Mutating a nanobody against a bacterial ribosomal subunit interface protein

An aspartate sits among hydrophobic side chains on an exposed sheet of the target, a bacterial ribosomal subunit interface protein. Arginines flank this patch, and a helix runs along one edge.

Target: MRVSIAARSFKASNKLQDYATTEVQRLKKYFDNIIDCDIILSYQKENKTCEILLTVYGTVLKAKDQKDDFYKSINSTVNKLEQQVKKYKQKMRKR

Starting nanobody: QWQLVESGGGLVQAGGSLRLSCTASGFTVSTYIMGWYRQTAGNEREWVAFIYRAGYTDYADSVKGRFTISRDNAKNTVYLQMNSLKPEDTAVYYCATFGRIDGRFGTYWGQGTPVTVSS

Folding the sequences together gives this model.
């Protein structure tokens, strides 16, 4: 799984990058064939948005959330993706 | 070594159109997020548009519906088509991508191409 981090309007700290990278590794527990994980972080007023695009075979899974804190928005977005990965895995098994 | 070279900037009247180009070397544009930013004097660089690896695009609200990002993988080039230009679009436009710099995620920038929109 190749991870990338893009910050739109700010410079992400080393600590924030480490947290984001660590949190997305949790997705590998549910699905081994994740190709790419693109983490997009943006900042607008008090809203800190995390968007993640997860490239798997045949499609891209996408989740987005905004919170008052990047650690919270990253965690929430990964949790949403976790549910999508589980559903995607079930669809593959029904073939 | 990664390099980004922008071109196509210039002087244009309000309501006009301009197409910027960004040619990459050292990497393949389709395997990274590619983007455009712009900067006015005394301000930080402002995000304008991304094209993602799978081909999805996203735009800042101020340019949505007027600007289009695209890429030509055979030429290893990303474009920004700017229509219905306004004086507030006047800026230096930078091509960007994201990769590792000294083990951390950072931004690779081109040299910039100036765009002036006159009324």
């Amino acid at each position: 799984m190749r991870v990338s981090i893009a910050a739109r309007s700010f410079k992400a700290s080393n600590k924030l990058q480490d947290y984001a990278t660590t949190e997305v590794q949790r997705l590998k527990k549910y699905f081994d064939n994740i190709i790419d994980c693109d983490i997009i972080l943006s900042y607008q007023k008090e809203n800190k948005t995390c968007e993640i695009l997860l490239t798997v075979y045949g499609t891209v899974l996408k989740a987005k959330d905004q919170k008052d804190d990047f650690y919270k928005s990253i965690n929430s977005t990964v949790n949403k993706l976790e549910q999508q990965v589980k559903k995607y895995k079930q669809k593959m098994r029904k073939r | 070594q990664w390099q980004l070279v922008e071109s196509g900037g210039g002087l244009v009247q309000a309501g006009g159109s301009l197409r910027l180009s960004c040619t990459a070397s050292g990497f393949t544009v389709s395997t990274y997020i590619m983007g455009w930013y712009r900067q006015t004097a005394g301000n930080e660089r402002e995000w304008v548009a991304f094209i993602y690896r799978a081909g999805y695009t996203d735009y800042a609200d101020s340019v949505k519906g007027r600007f289009t990002i695209s890429r030509d993988n055979a030429k290893n080039t990303v474009y920004l088509q700017m229509n219905s230009l306004k004086p507030e679009d006047t800026a230096v436009y930078y091509c960007a991508t994201f990769g590792r710099i000294d083990g951390r995620f950072g931004t690779y920038w081109g040299q910039g191409t100036p765009v002036t929109v006159s009324s």

Nobody measured binding here; all structures and outcomes were computed. Numbering is sequential along each chain, with no antibody scheme. Residues are the nanobody's unless marked as the target's, and "the reference" is the best design at the time.

1. The first round combined Y32L, Y56N and F98N, replacing rings that lay against target R2, V60 and A6, respectively. Engineered into the starting design, they were predicted to loosen binding greatly. No reliable complex emerged, perhaps because all three CDRs lost packing together.

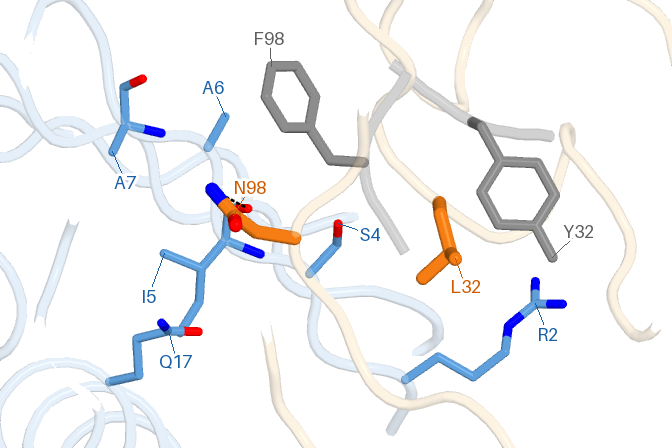
F98N and Y32L near target R2, A6 and Q17, with old side chains gray, new ones orange and target residues blue. Dashes in these pictures mark polar contacts in a single prediction; the text goes by what most predictions agree on, which may be fewer bonds.

2. Next came F98L, R104Y and F105L in CDR3. F98 had touched target A6, R104 had paired with target D18, and F105 had covered target V3 to I5 and Q17. With these in place, predicted engagement was far worse than the reference's. The model found no dependable pose, leaving the cause unresolved.

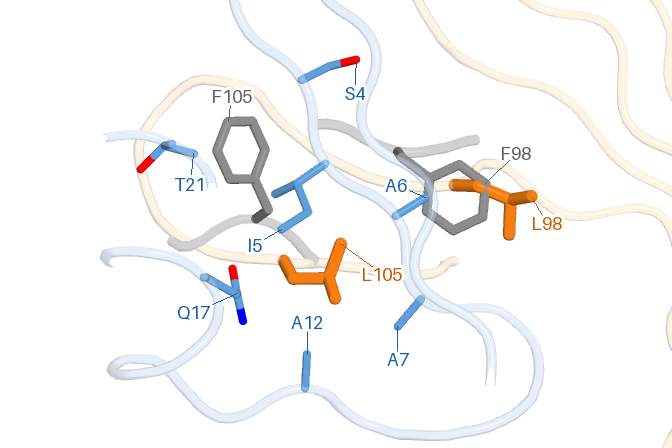
F105L and F98L near target I5, A6 and Q17.

3. T31W and R104L changed a threonine whose backbone bonded to target R2 and the arginine beside target N14 and D18. Judged against the reference, the modelled hold was far looser. Placement was uncertain; tryptophan's bulk or the missing polar partner for target D18 may have been responsible.

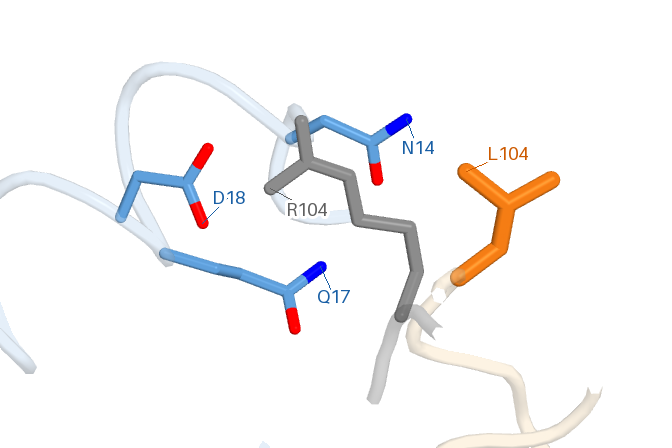
R104L beside target N14, Q17 and D18.

4. R104H alone replaced that same salt-bridging arginine. The mutation tightened predicted binding and entered the reference. Histidine hydrogen-bonded to target D18 and rested against target N14 and Q17, suggesting that a compact polar ring suited the helix without needing a full charge.

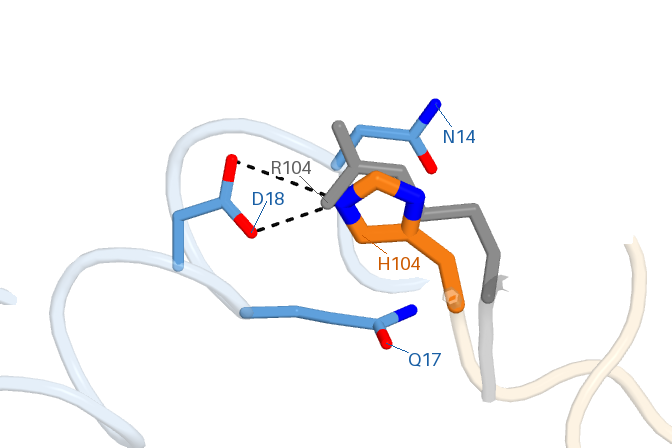
R104H beside target N14, Q17 and D18.

5. F98N alone removed the ring over target A6. With it in place, the target was predicted to be engaged far worse. Asparagine bonded to target Q17 and the target I5 backbone, but H104 lost its helix contacts. In this background, the new bonds apparently did not cover the losses.

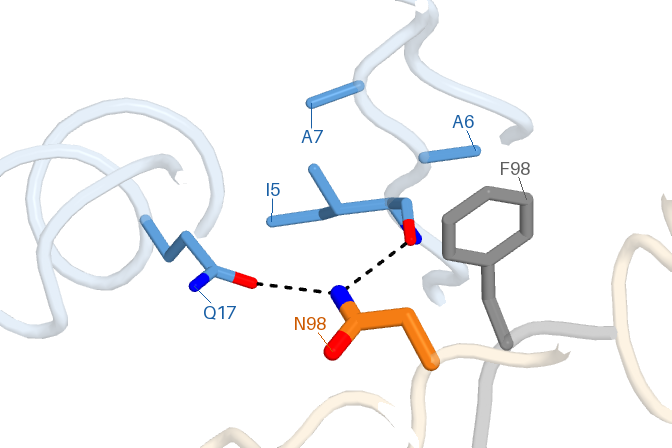
F98N near target I5, A6 and Q17.

6. This round brought T31E, Y52L, A54V and G106A. The T31 backbone had bonded to target R2, and Y52 to target R8 while covering target I40 and L53. A54 had grazed target T55 and V60, and G106 had no steady partner. The computed hold was neither firmer nor looser, so the reference stayed. L52 lay against target D38 and L53, and V54 reached target V60, possibly offsetting the lost tyrosine bond.

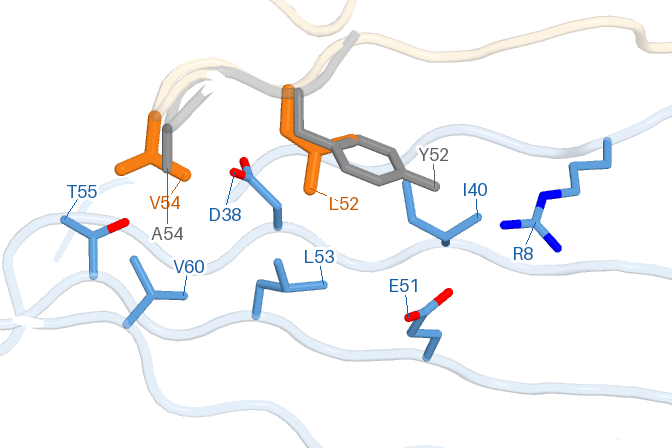
Y52L and A54V near target R8, D38, L53 and V60.

7. I33K, F50W, R100Y and F105S came together. I33 had touched target A6 and D38, F50 target A6, R8 and I40, and F105 target V3 to I5, while R100 had brushed target V3. The mutations sharply loosened predicted binding. No trustworthy pose remained, plausibly because lysine and serine replaced central hydrophobic contacts.

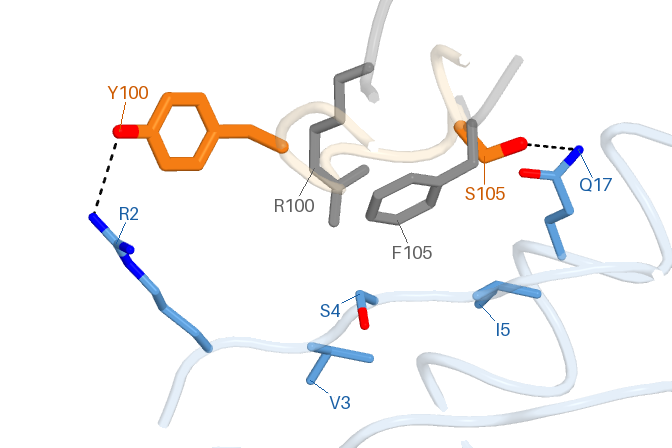
F105S and R100Y near target V3, I5 and Q17.

8. Y32D, R53Y and H104Y altered packing against target R2, salt bridges to target D36 and D38, and a hydrogen bond to target D18, respectively. With these in place, modelled engagement was worse. D32 paired with target R2 and Y104 kept the helix contacts, while Y53 lay against target I35, D36 and T55. Losing R53's polar network was a possible cause.

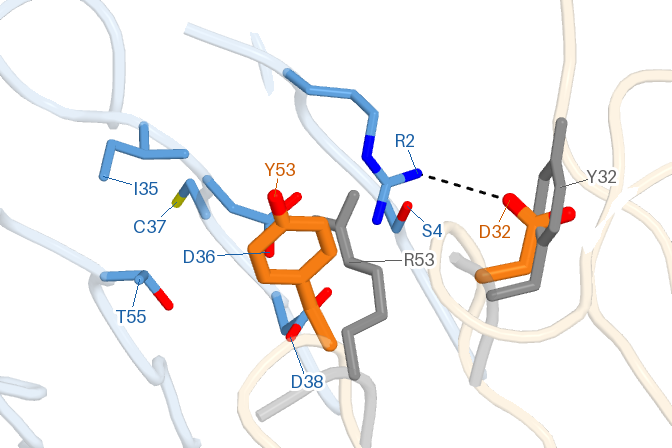
R53Y and Y32D near target R2, D36 and D38.

9. Y56F removed the hydroxyl from a ring resting on target L53 and V60. Against the reference, the predicted hold was about the same, and the mutation was not kept. Phenylalanine made the same contacts, so the hydroxyl seemed dispensable.

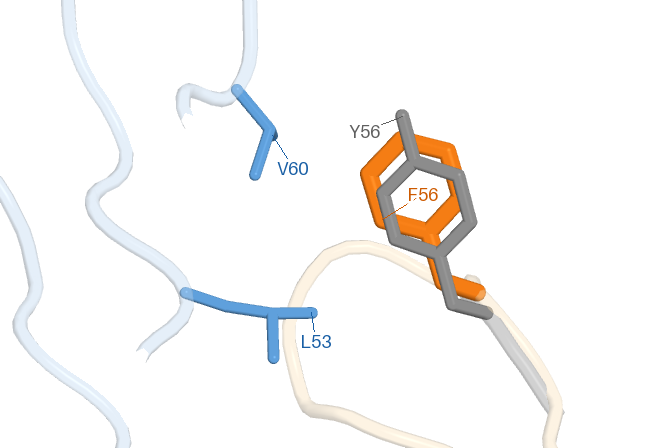
Y56F beside target L53 and V60.

10. H104R and F105Y changed the histidine on the target helix and the ring over target V3 to I5. Together they loosened computed binding greatly. R104 touched only target N14, while Y105 bonded to the target I5 backbone but left target V3 and S4. Undoing round 4 probably explained part of the drop.

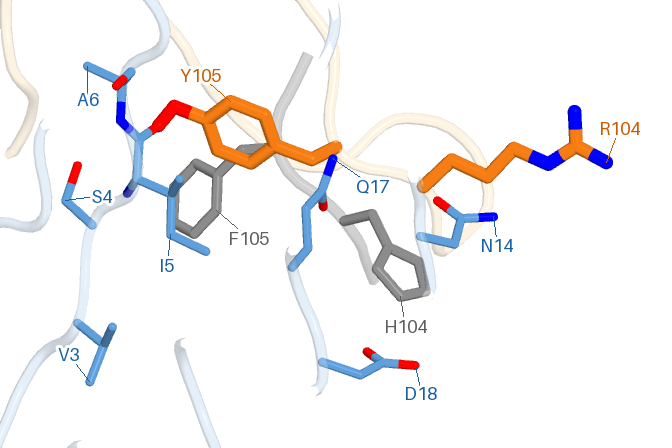
F105Y and H104R near target I5, N14, Q17 and D18.

11. Y52L and D58E changed two partners of target R8, one hydrogen-bonded and one salt-bridged. With both in place, predicted engagement was better, giving a new reference. Leucine covered target I40 and L53, glutamate kept the bridge, and R53 gained a bond to target S4. Leucine plausibly suited that hydrophobic patch, though neither mutation was tested alone.

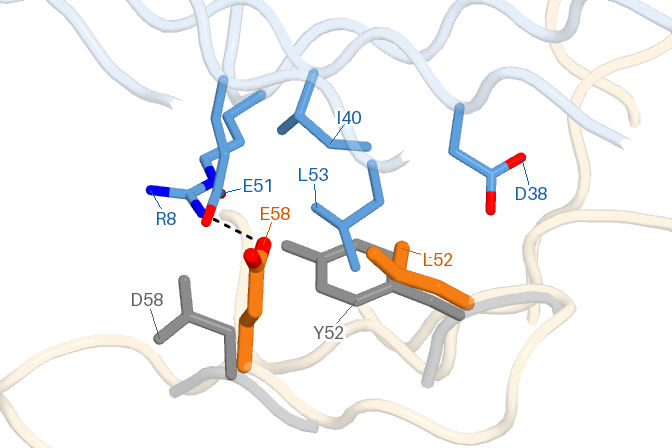
Y52L and D58E near target R8, I40, E51 and L53.

12. R53Q, E58D and F98N followed. R53 had bridged target D36 and D38 while close to the positive target R2, E58 had paired with target R8, and F98 had covered target A6. The modelled hold was firmer, and all three were carried forward. Q53 hydrogen-bonded to target D38 and the target backbone at R2 and C37, D58 kept the bridge, and N98 bonded as in round 5. Relieving charge repulsion may have helped, and the contrast with round 5 suggested that asparagine's value depended on its company.

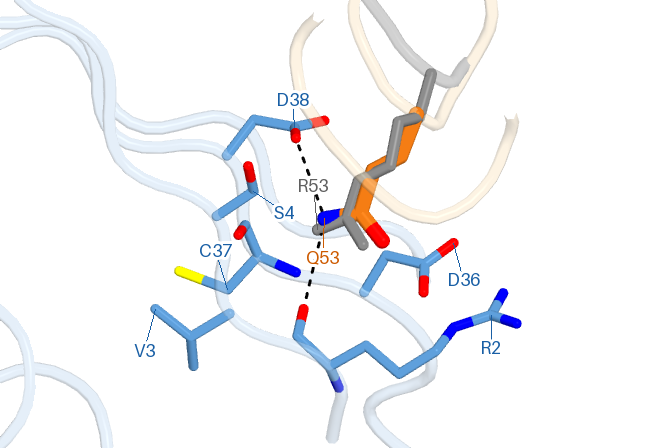
R53Q near target R2, D36, C37 and D38.

13. This round combined T31E, Y32A, I33A and A54V. T31 had touched target R2 and I33 had spanned target S4, I5, A6 and D38, while Y32 and A54 made only glancing contact. Built into the reference, they loosened predicted binding severely. E31 gained a salt bridge to target R2, but A33 kept only its backbone bond, and R100 lost a bridge to target D18. Trimming the central isoleucine was a likely contributor.

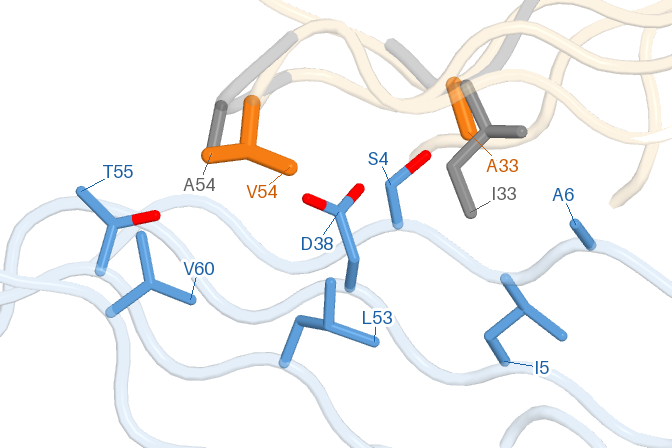
I33A and A54V near target S4, A6, D38 and V60.

14. L52H alone replaced the leucine on target D38, I40 and L53. With histidine there, computed engagement was far worse. No convincing complex formed, so contacts could not explain it; the polar ring may have fitted poorly among these particular neighbors.

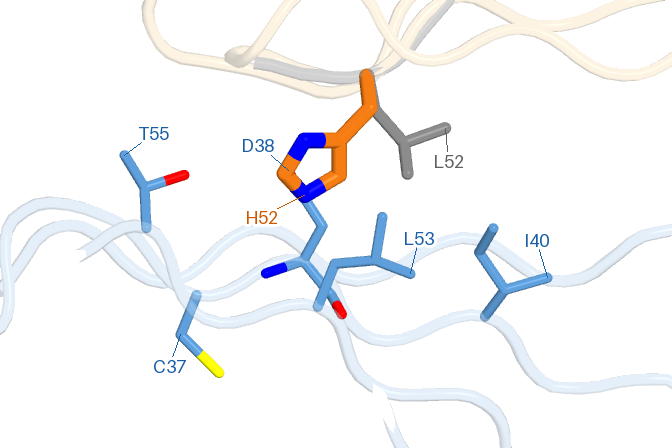
L52H laid onto the earlier design's pose, near target D38, I40 and L53.

15. F105W enlarged the ring lying against target I5, Q17 and D18. The predicted hold was neither firmer nor looser, and the reference stood. Tryptophan covered target V3, I5 and Q17 and bonded to target T21, while N98 lost its bond to target Q17, perhaps an even trade.

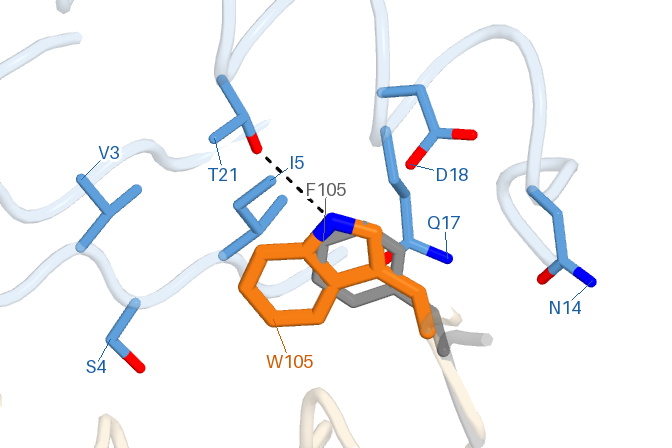
F105W near target V3, I5, Q17 and T21.

16. F50Y, L52H, A54S and F105W went in together. F50 had covered target A6 to R8 and I40, L52 target D38, I40 and L53, and F105 target I5 and the helix, while A54 had skimmed the sheet. The mutations tightened predicted binding and were kept. H52 retained leucine's contacts and bonded to target D38, W105 bonded to target D18, Y50 rested on target A6 and I40, and S54 stayed peripheral. Since L52H alone had fared badly and F105W alone was neutral, the mutations probably depended on one another.

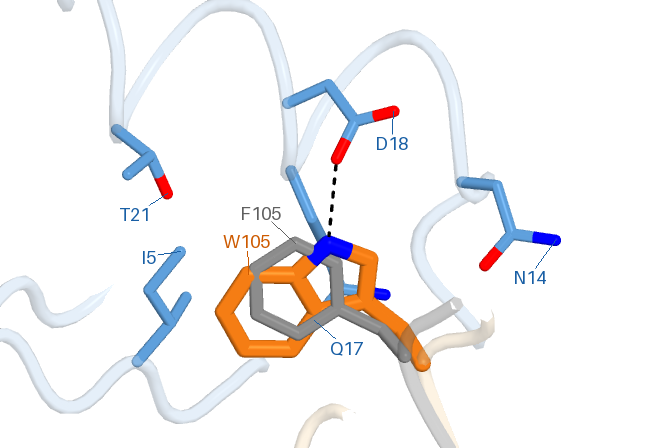
F105W near target I5, N14, Q17 and D18.

The round 16 design was the best overall, predicted to bind far better than the start. It carried F50Y, Y52H, R53Q, A54S, F98N, R104H and F105W.

Final nanobody: QWQLVESGGGLVQAGGSLRLSCTASGFTVSTYIMGWYRQTAGNEREWVAYIHQSGYTDYADSVKGRFTISRDNAKNTVYLQMNSLKPEDTAVYYCATNGRIDGHWGTYWGQGTPVTVSS

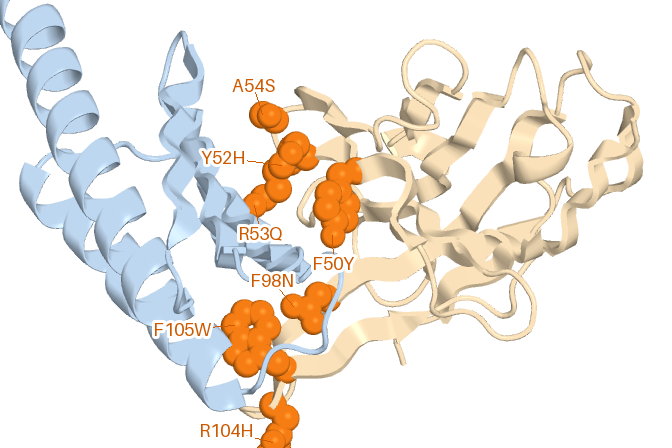
The final complex, with the target pale blue, the nanobody pale orange and side chains that differ from the start as orange spheres.

For this target, the predictions favored hydrophobic cover across the sheet: isoleucine at 33 over target S4 to A6, and aromatic rings at 50 over target A6 and I40 and at 56 over target L53 and V60. Around target D38, they favored hydrogen-bonding side chains, Q53 and H52. Toward the helix, they favored phenylalanine or tryptophan at 105, histidine over arginine at 104, and N98 linking strand to helix, with R100 pairing with target D18. H52 and N98 were favored only alongside other mutations, so neither should be transplanted alone. The predictions also argued against combinations that shrank or charged position 33, stripped the ring from 105, or put tyrosine at 53.